The surface that the binder covers on this target, a lipocalin-like domain-containing protein from Pseudomonadota, is a face of β-strands where alanine, valine, isoleucine and tyrosine side chains lie among a few charged ones. The starting design, a 67-residue minibinder, rests its second and third helices on that face. All structures here, and the direction of every change in binding, come from computation and have not been checked by experiment.

Target sequence: MKNAIFLILTLAASSLSFADHHSLTLEAREAQTEWTITSIDLISTESVITVERDAGEEGRTYVSYHLSYDNNGNGGTYTANARGYVDANTVTSAYAAGVWNRDGILVIMDEIVSHSDGTKTVGRITINPLERTMVMVQYTLD

Starting binder: SDEDIENLSIEELRELLRKLVAAFDAAMGRKSKNYDGSFFSKDLDDEIKKLIKMIIEVVMILAEKAS

Structure prediction before any mutation:
Amino acid sequence: MKNAIFLILTLAASSLSFADHHSLTLEAREAQTEWTITSIDLISTESVITVERDAGEEGRTYVSYHLSYDNNGNGGTYTANARGYVDANTVTSAYAAGVWNRDGILVIMDEIVSHSDGTKTVGRITINPLERTMVMVQYTLD
Amino acid sequence: SDEDIENLSIEELRELLRKLVAAFDAAMGRKSKNYDGSFFSKDLDDEIKKLIKMIIEVVMILAEKAS
């Protein structure tokens, strides 16, 4: 759907725009991405979840999430560090802060990410330990 | 309250988002200064959690209005 919209734009108008302000973005709402959980390390006061994703020409990204538990163990805060390996000469990084809560077996996380290029993004993440997947929807803040 | 955030215009929501992100950056800066091993204030952590939730809510509403 979104891809079809971009194709249409290449045909048509371009006028404005790359209106990229389509920053507007539903058209610019980033596609949902799926990541693979590579480990879950359970510690009494913290969990460390690592994930990776192969994004083709954008390279491969690894993220480490460090979840702290609130009093009841059903939620808390977290920090995360990411490294993207784009090619032999290009490495990117990002740092995230967020909150998490359980929803049954799922872990739902909301975060703000600061990327090394100065960009900020906002994301919602669903971690499914049973399927070993993490699904992320994110939005760029201008 | 913030009442009808869903009723704000796109421009009003973007301005609110900028203000919320600025407040979040400031709160994170205060937390970083206190990370040197001192105990963190519960009030500051609660502020940061609230800011994250509000930012996400505003972003989701903006995304919905753009669809």

From helix 2, binder V21, F24 and M28 lie against target K120, I112 and A97 respectively, and binder D25 forms a salt bridge with that same lysine. On helix 3, binder K49 pairs with target D70, and binder I52, I55, I56, V59, M60 and A63 form a nonpolar stripe running from target A97 to Y139. Each trial mutates the parent, meaning the best design so far, and is compared with it.

Trial 1 changes I to F at position 55, and predicted affinity decreases. The isoleucine, on helix 3, rests against target I112, whereas the phenylalanine variant cannot be placed on the target with confidence. A rigid aromatic ring may fit poorly in a space that suits a branched aliphatic group.

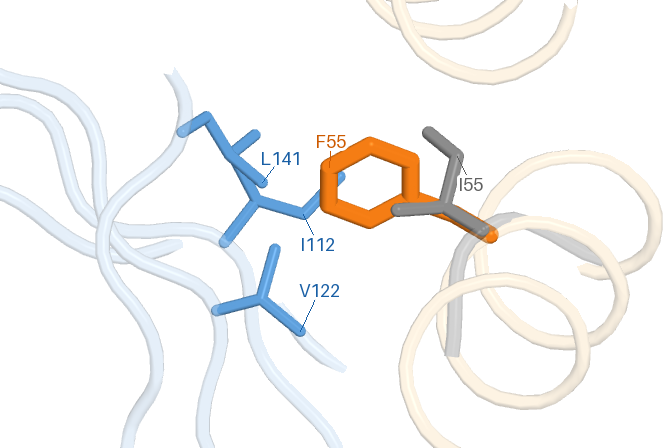
I to F at position 55, overlaid on the parent's pose near target I112, V122 and L141, with the old side chain gray, the new one orange and target residues blue. Each close-up shows one of several predicted models, with close polar atoms joined by dashes; the text goes by what most predictions agree on, which may be fewer bonds.

Trial 2, I to G at position 56, is disfavored by the calculation. In the parent, this helix 3 residue covers target D110 and V122; with glycine, no reliable complex emerges. Removing the side chain probably costs that packing and may also loosen the helix.

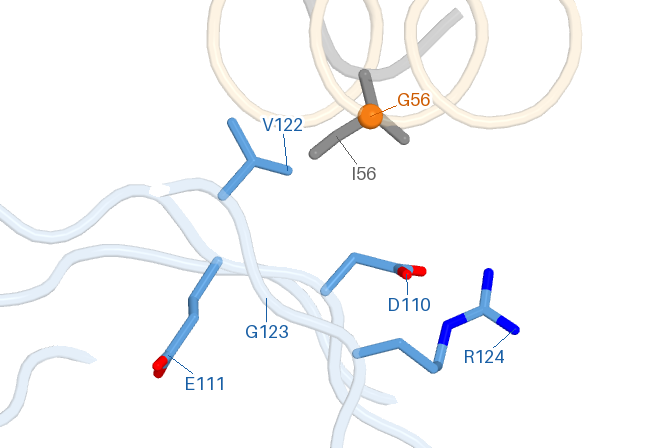
I to G at position 56, with target D110, V122 and R124.

In trial 3, L to V at position 17 scores about level with the parent. The leucine on helix 2 only grazes target L141, while valine settles against it in a shifted pose. The closer contact brings no evident benefit, and leucine stays.

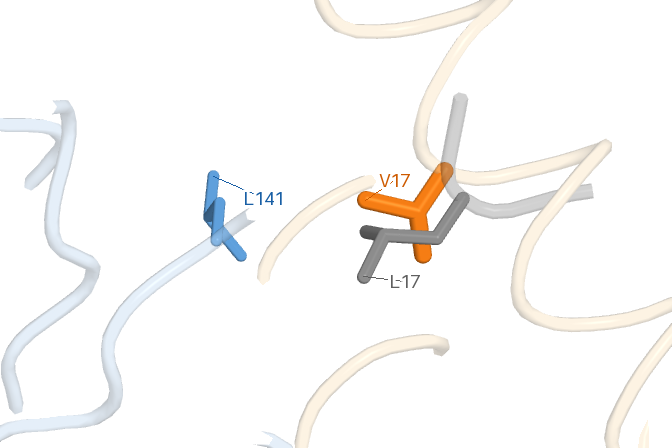
L to V at position 17, beside target L141.

Trial 4 makes the mutation I to M at position 55 and scores below the parent. The model gives no dependable arrangement to show what replaces the contact with target I112. Since methionine and phenylalanine are both hydrophobic and both fall short, the compact, branched shape of isoleucine seems to matter.

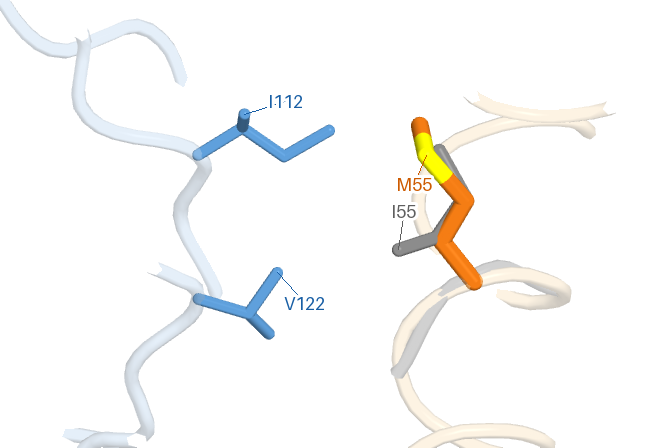
I to M at position 55, overlaid on the parent's pose near target I112 and V122.

With I to V at position 56, in trial 5, predicted affinity increases. Valine keeps the contacts with target D110 and V122, and the binder shifts on the surface. Set beside the glycine result, this suggests that the site needs some nonpolar bulk but seats more comfortably with one carbon fewer. V56 is carried forward.

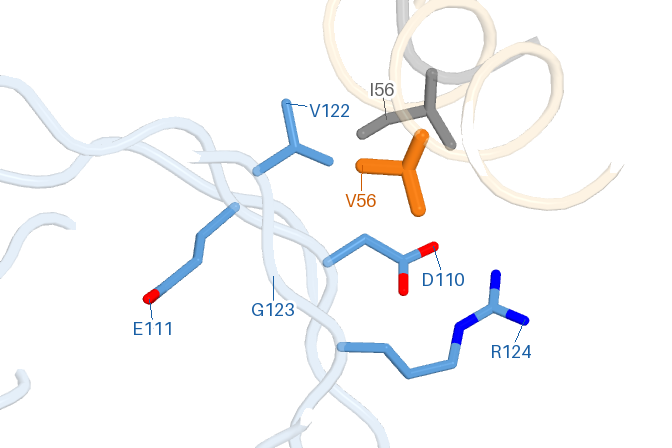
I to V at position 56, with target D110, V122 and R124.

Trial 6, K to L at position 49, leaves predicted affinity essentially unchanged. Leucine still lies against target T77 and V99 but cannot make the lysine's salt bridge to target D70. The pose moves and binder L17 gains contact with target L24, so new packing may offset the lost charge pair, or the pair may contribute little. The parent keeps K49.

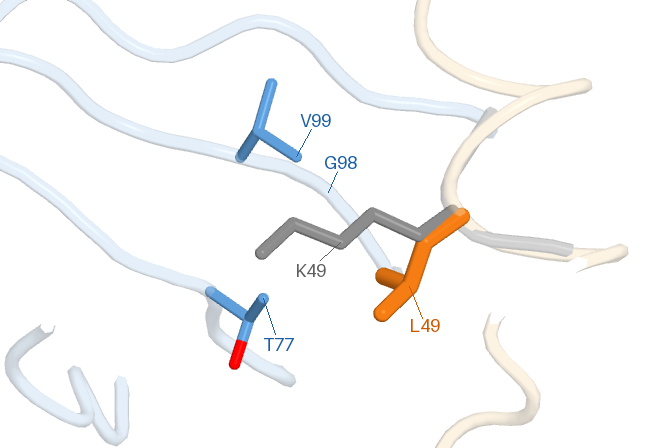
K to L at position 49, with the parent overlaid on the new pose near target T77, G98 and V99.

Trial 7 combines D to E at position 25 with V to K at position 56 and scores far below the parent. Beforehand, binder D25 pairs with target K120 and binder V56 sits on target D110 and V122; afterward, the binder has no trustworthy placement. A long, charged lysine in a site that suits valine is a plausible cause, but the two mutations cannot be separated here.

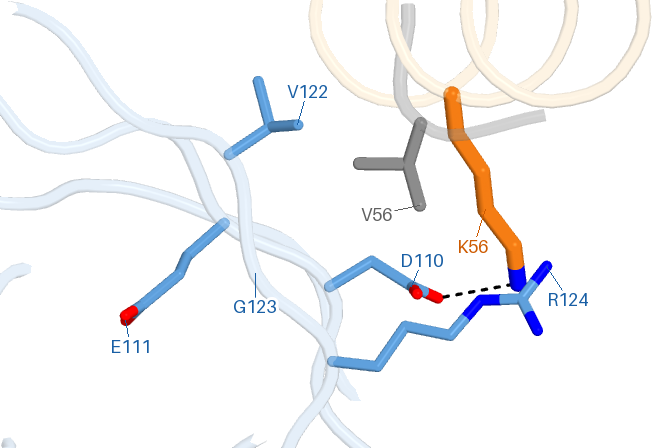
V to K at position 56, with target D110, V122 and R124.

Trial 8 changes R to G at position 18 and is strongly favored by the calculation. The arginine, on helix 2, has no stable partner on the target, while glycine lightly brushes target loop residues H21, H22 and L24. The larger changes are nearby: in a shifted pose, binder R14 makes a backbone-to-backbone hydrogen bond with target L24 and leans on target T25, and binder L17 meets target L24. Losing the bulky side chain probably lets the helix approach the loop closely enough for the backbones to bond. G18 joins the parent.

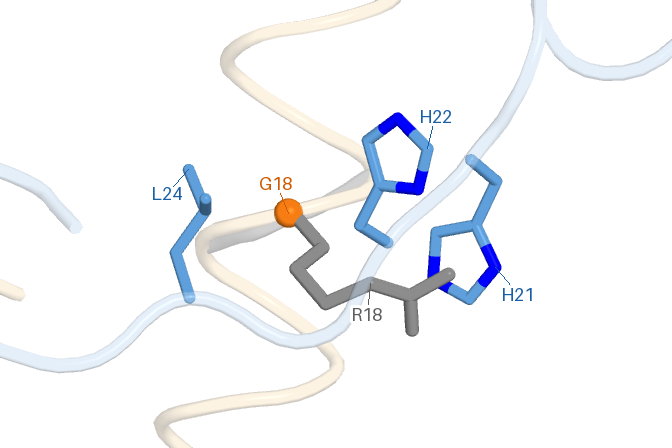
R to G at position 18, with the parent overlaid on the new pose near target H21, H22 and L24.

Trial 9 pairs R to Q at position 14 with K to R at position 19, and the variant scores above the parent. Glutamine preserves the hydrogen bond to target L24, as a main-chain interaction allows, along with the packing against target L24 and T25. At position 19, lysine skims target A12, L16, H21 and H22, and arginine skims only L16 and H21. These contacts do not explain the gain or show which mutation supplies it. Both are kept.

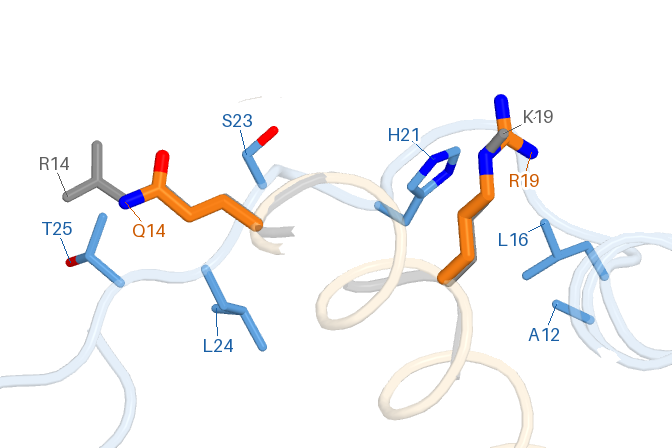
R to Q at position 14 and K to R at position 19, with target L16, H21, L24 and T25.

In trial 10, A to S at position 63 makes no appreciable difference to predicted affinity. Either small side chain sits against target Y139, so this part of helix 3 appears to accept a hydroxyl without profiting from it. Alanine remains.

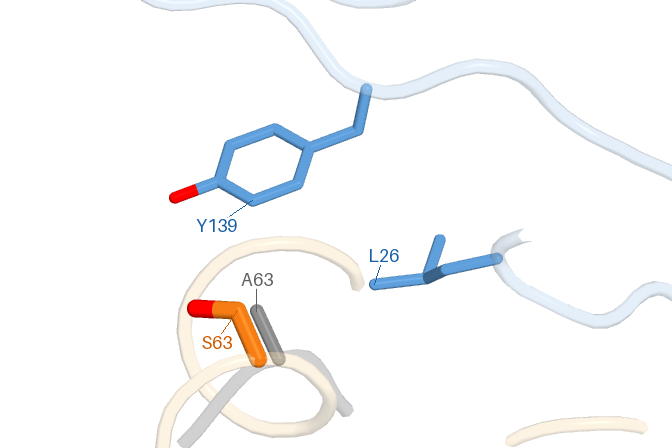
A to S at position 63, with target L26 and Y139.

Trial 11 introduces I to K at position 52, and predicted affinity decreases sharply. The isoleucine lies across target A97, G98 and V99, and the lysine variant yields no convincing bound structure. That patch offers little to compensate a buried charge, which likely accounts for the loss.

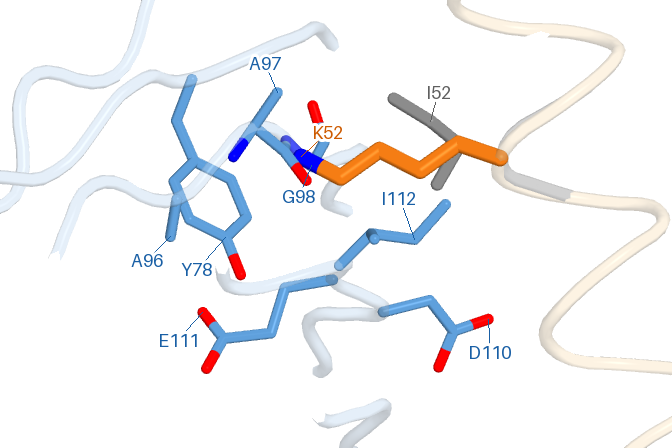
I to K at position 52, overlaid on the parent's pose near target A97, G98, D110 and I112.

V to F at position 21, in trial 12, is heavily disfavored by the calculation. Valine touches target L24 and K120. Phenylalanine keeps the first, leaves the second and reaches target I112 and L141 as the pose changes. Although the new partners are hydrophobic, the ring probably pushes helix 2 out of a better seat.

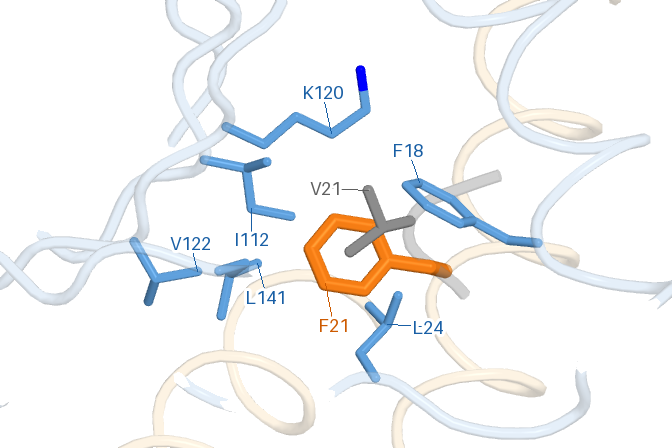
V to F at position 21, with target L24, I112, K120 and L141.

Trial 13, R to L at position 19, scores about the same as the parent. Glancing contacts with target L16 and H21 give way to packing against target F18. The loop seems able to accommodate quite different side chains here, and R19 is retained.

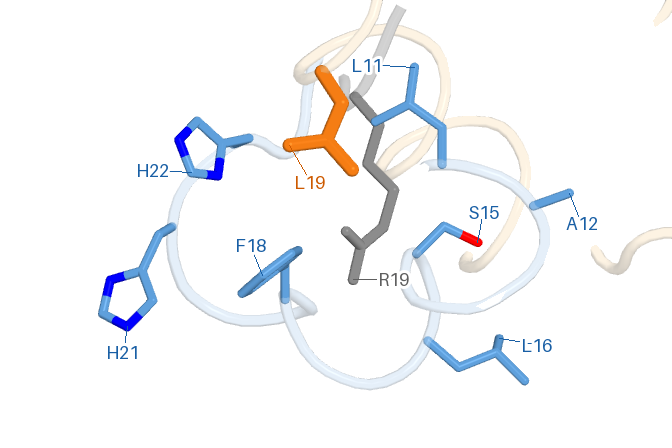
R to L at position 19, with target L16, F18 and H21.

Trial 14 makes D to E at position 25 together with L to V at position 62, and predicted affinity decreases greatly. Glutamate maintains the salt bridge to target K120 and also lies against that residue, while valine on helix 3, like leucine, touches target L26. The contacts leave the drop unexplained. Both variants carrying E25 fare badly, which casts suspicion on it, but neither tests it alone.

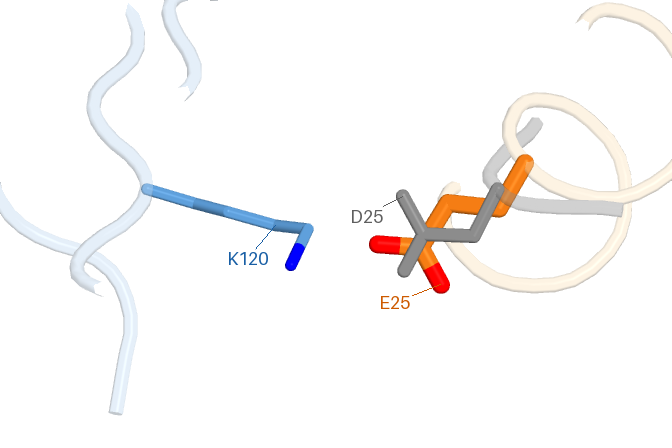
D to E at position 25, beside target K120.

In trial 15, K to R at position 50 and K to R at position 53, both on helix 3, are together neither favored nor disfavored by the calculation. Position 50 still just reaches target L11, and position 53 still rests on target V99, as might be expected when charge is conserved and length is similar. Binder A23 picks up a contact with target L16 to no clear effect, and both lysines stay.

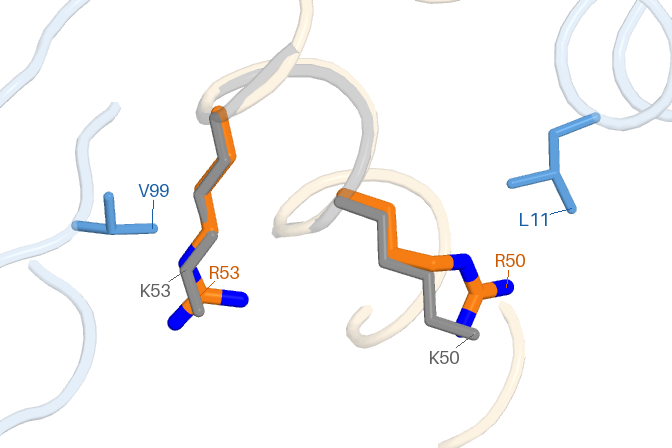
K to R at positions 50 and 53, with target L11 and V99.

Trial 16 changes F to R at position 24 and scores far below the parent. Both side chains contact target I112, but arginine brings a charge where the ring offers a nonpolar face. The cost of shielding that charge from water probably outweighs a new contact between binder L16 and target L9.

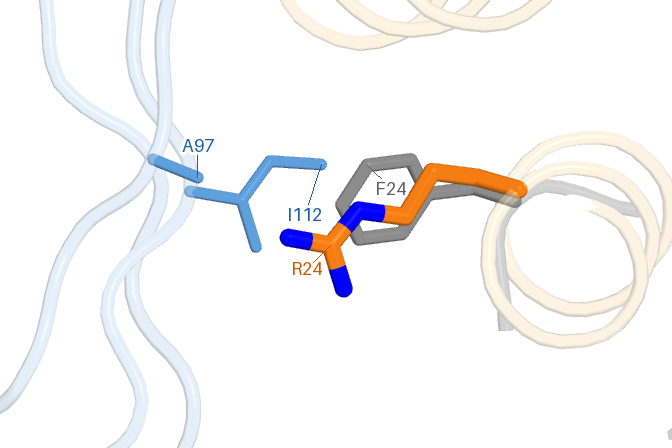
F to R at position 24, with target A97 and I112.

With M to V at position 54, in trial 17, predicted affinity holds roughly steady. From helix 3, methionine spans I8 and L11 on the target's N-terminal helix, while the shorter valine reaches only I8. The salt bridge from binder K49 to target D70 also disappears, again suggesting that it is dispensable. The mutation is not adopted.

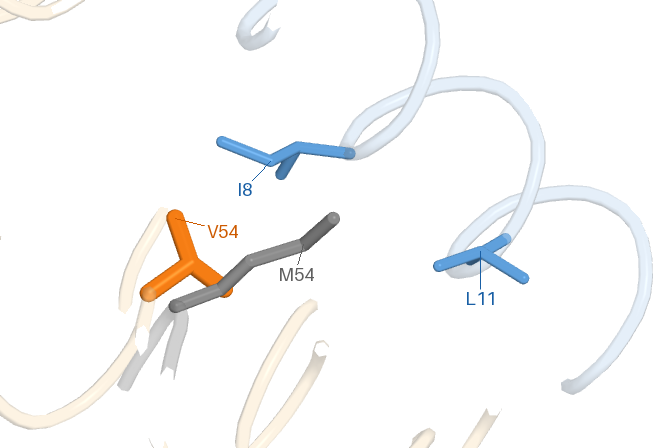
M to V at position 54, with target I8 and L11.

Trial 18 changes V to F at position 59, and predicted affinity decreases steeply. The valine, on helix 3, nestles among target L26, V122 and Y139, but with phenylalanine the model cannot settle on a placement for the binder. A space bounded by those side chains is probably too tight for an aromatic ring.

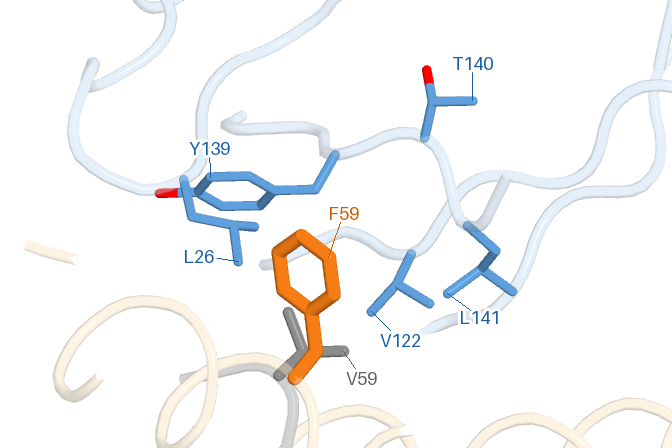
V to F at position 59, with target L26, V122 and Y139.

Trial 19, G to M at position 18, is disfavored by the calculation. Where glycine hardly meets target H22 and L24, methionine presses against H22, S23 and L24, and binder K49 loses its pairing with target D70. Both arginine and methionine score below glycine at this position, so leaving room for the loop appears to be worth more than adding side-chain contact.

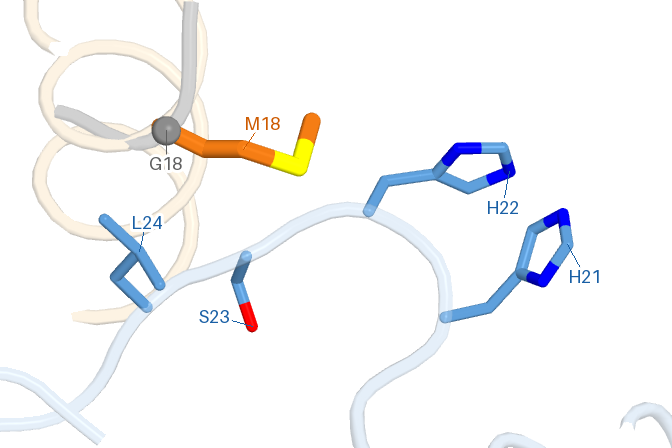
G to M at position 18, with target H22, S23 and L24.

The best design overall comes from trial 9. It carries R to Q at position 14, R to G at position 18, K to R at position 19 and I to V at position 56. It scores far above the starting design, and its interface is predicted with confidence.

Final binder: SDEDIENLSIEELQELLGRLVAAFDAAMGRKSKNYDGSFFSKDLDDEIKKLIKMIVEVVMILAEKAS

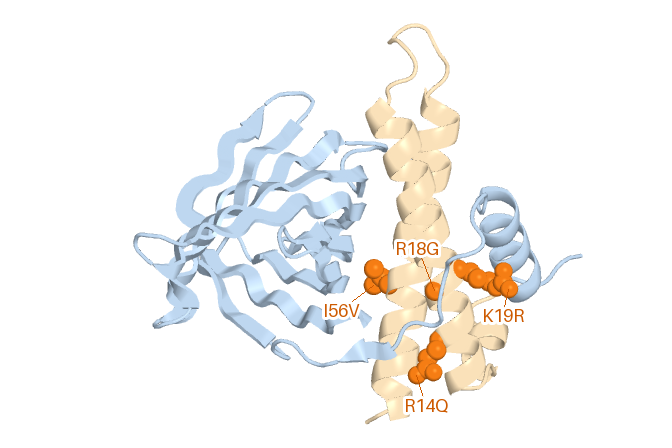
The whole final complex, with the target pale blue, the binder pale orange and the side chains that differ from the start as orange spheres.

Against this target, the predictions favor a binder that lays compact, branched, nonpolar side chains along the strands. On helix 3, that means isoleucine at position 52 over target A97 to V99, isoleucine at 55 against target I112 and V122, valine at 56 on target D110 and V122, and valine at 59 among target L26, V122 and Y139. On helix 2, they favor valine at 21 beside target L24 and K120, the nonpolar ring of phenylalanine at 24 on target I112, and glycine at 18, which seems to let the backbone at position 14 bond to target L24. Aspartate at 25, paired with target K120, and leucine at 62, on target L26, are the cautious choices, although neither is tested alone.

The calculation tolerates the alternatives tried at binder positions 17, 49, 50, 53, 54 and 63, as well as leucine in place of arginine at 19. It argues against phenylalanine at 21, 55 or 59, methionine at 55, glycine at 56, a long side chain at 18, and a positive charge at 24, 52 and probably 56. Across this surface, predicted affinity appears to depend more on side chains that fit the available space than on larger ones that touch more of the target.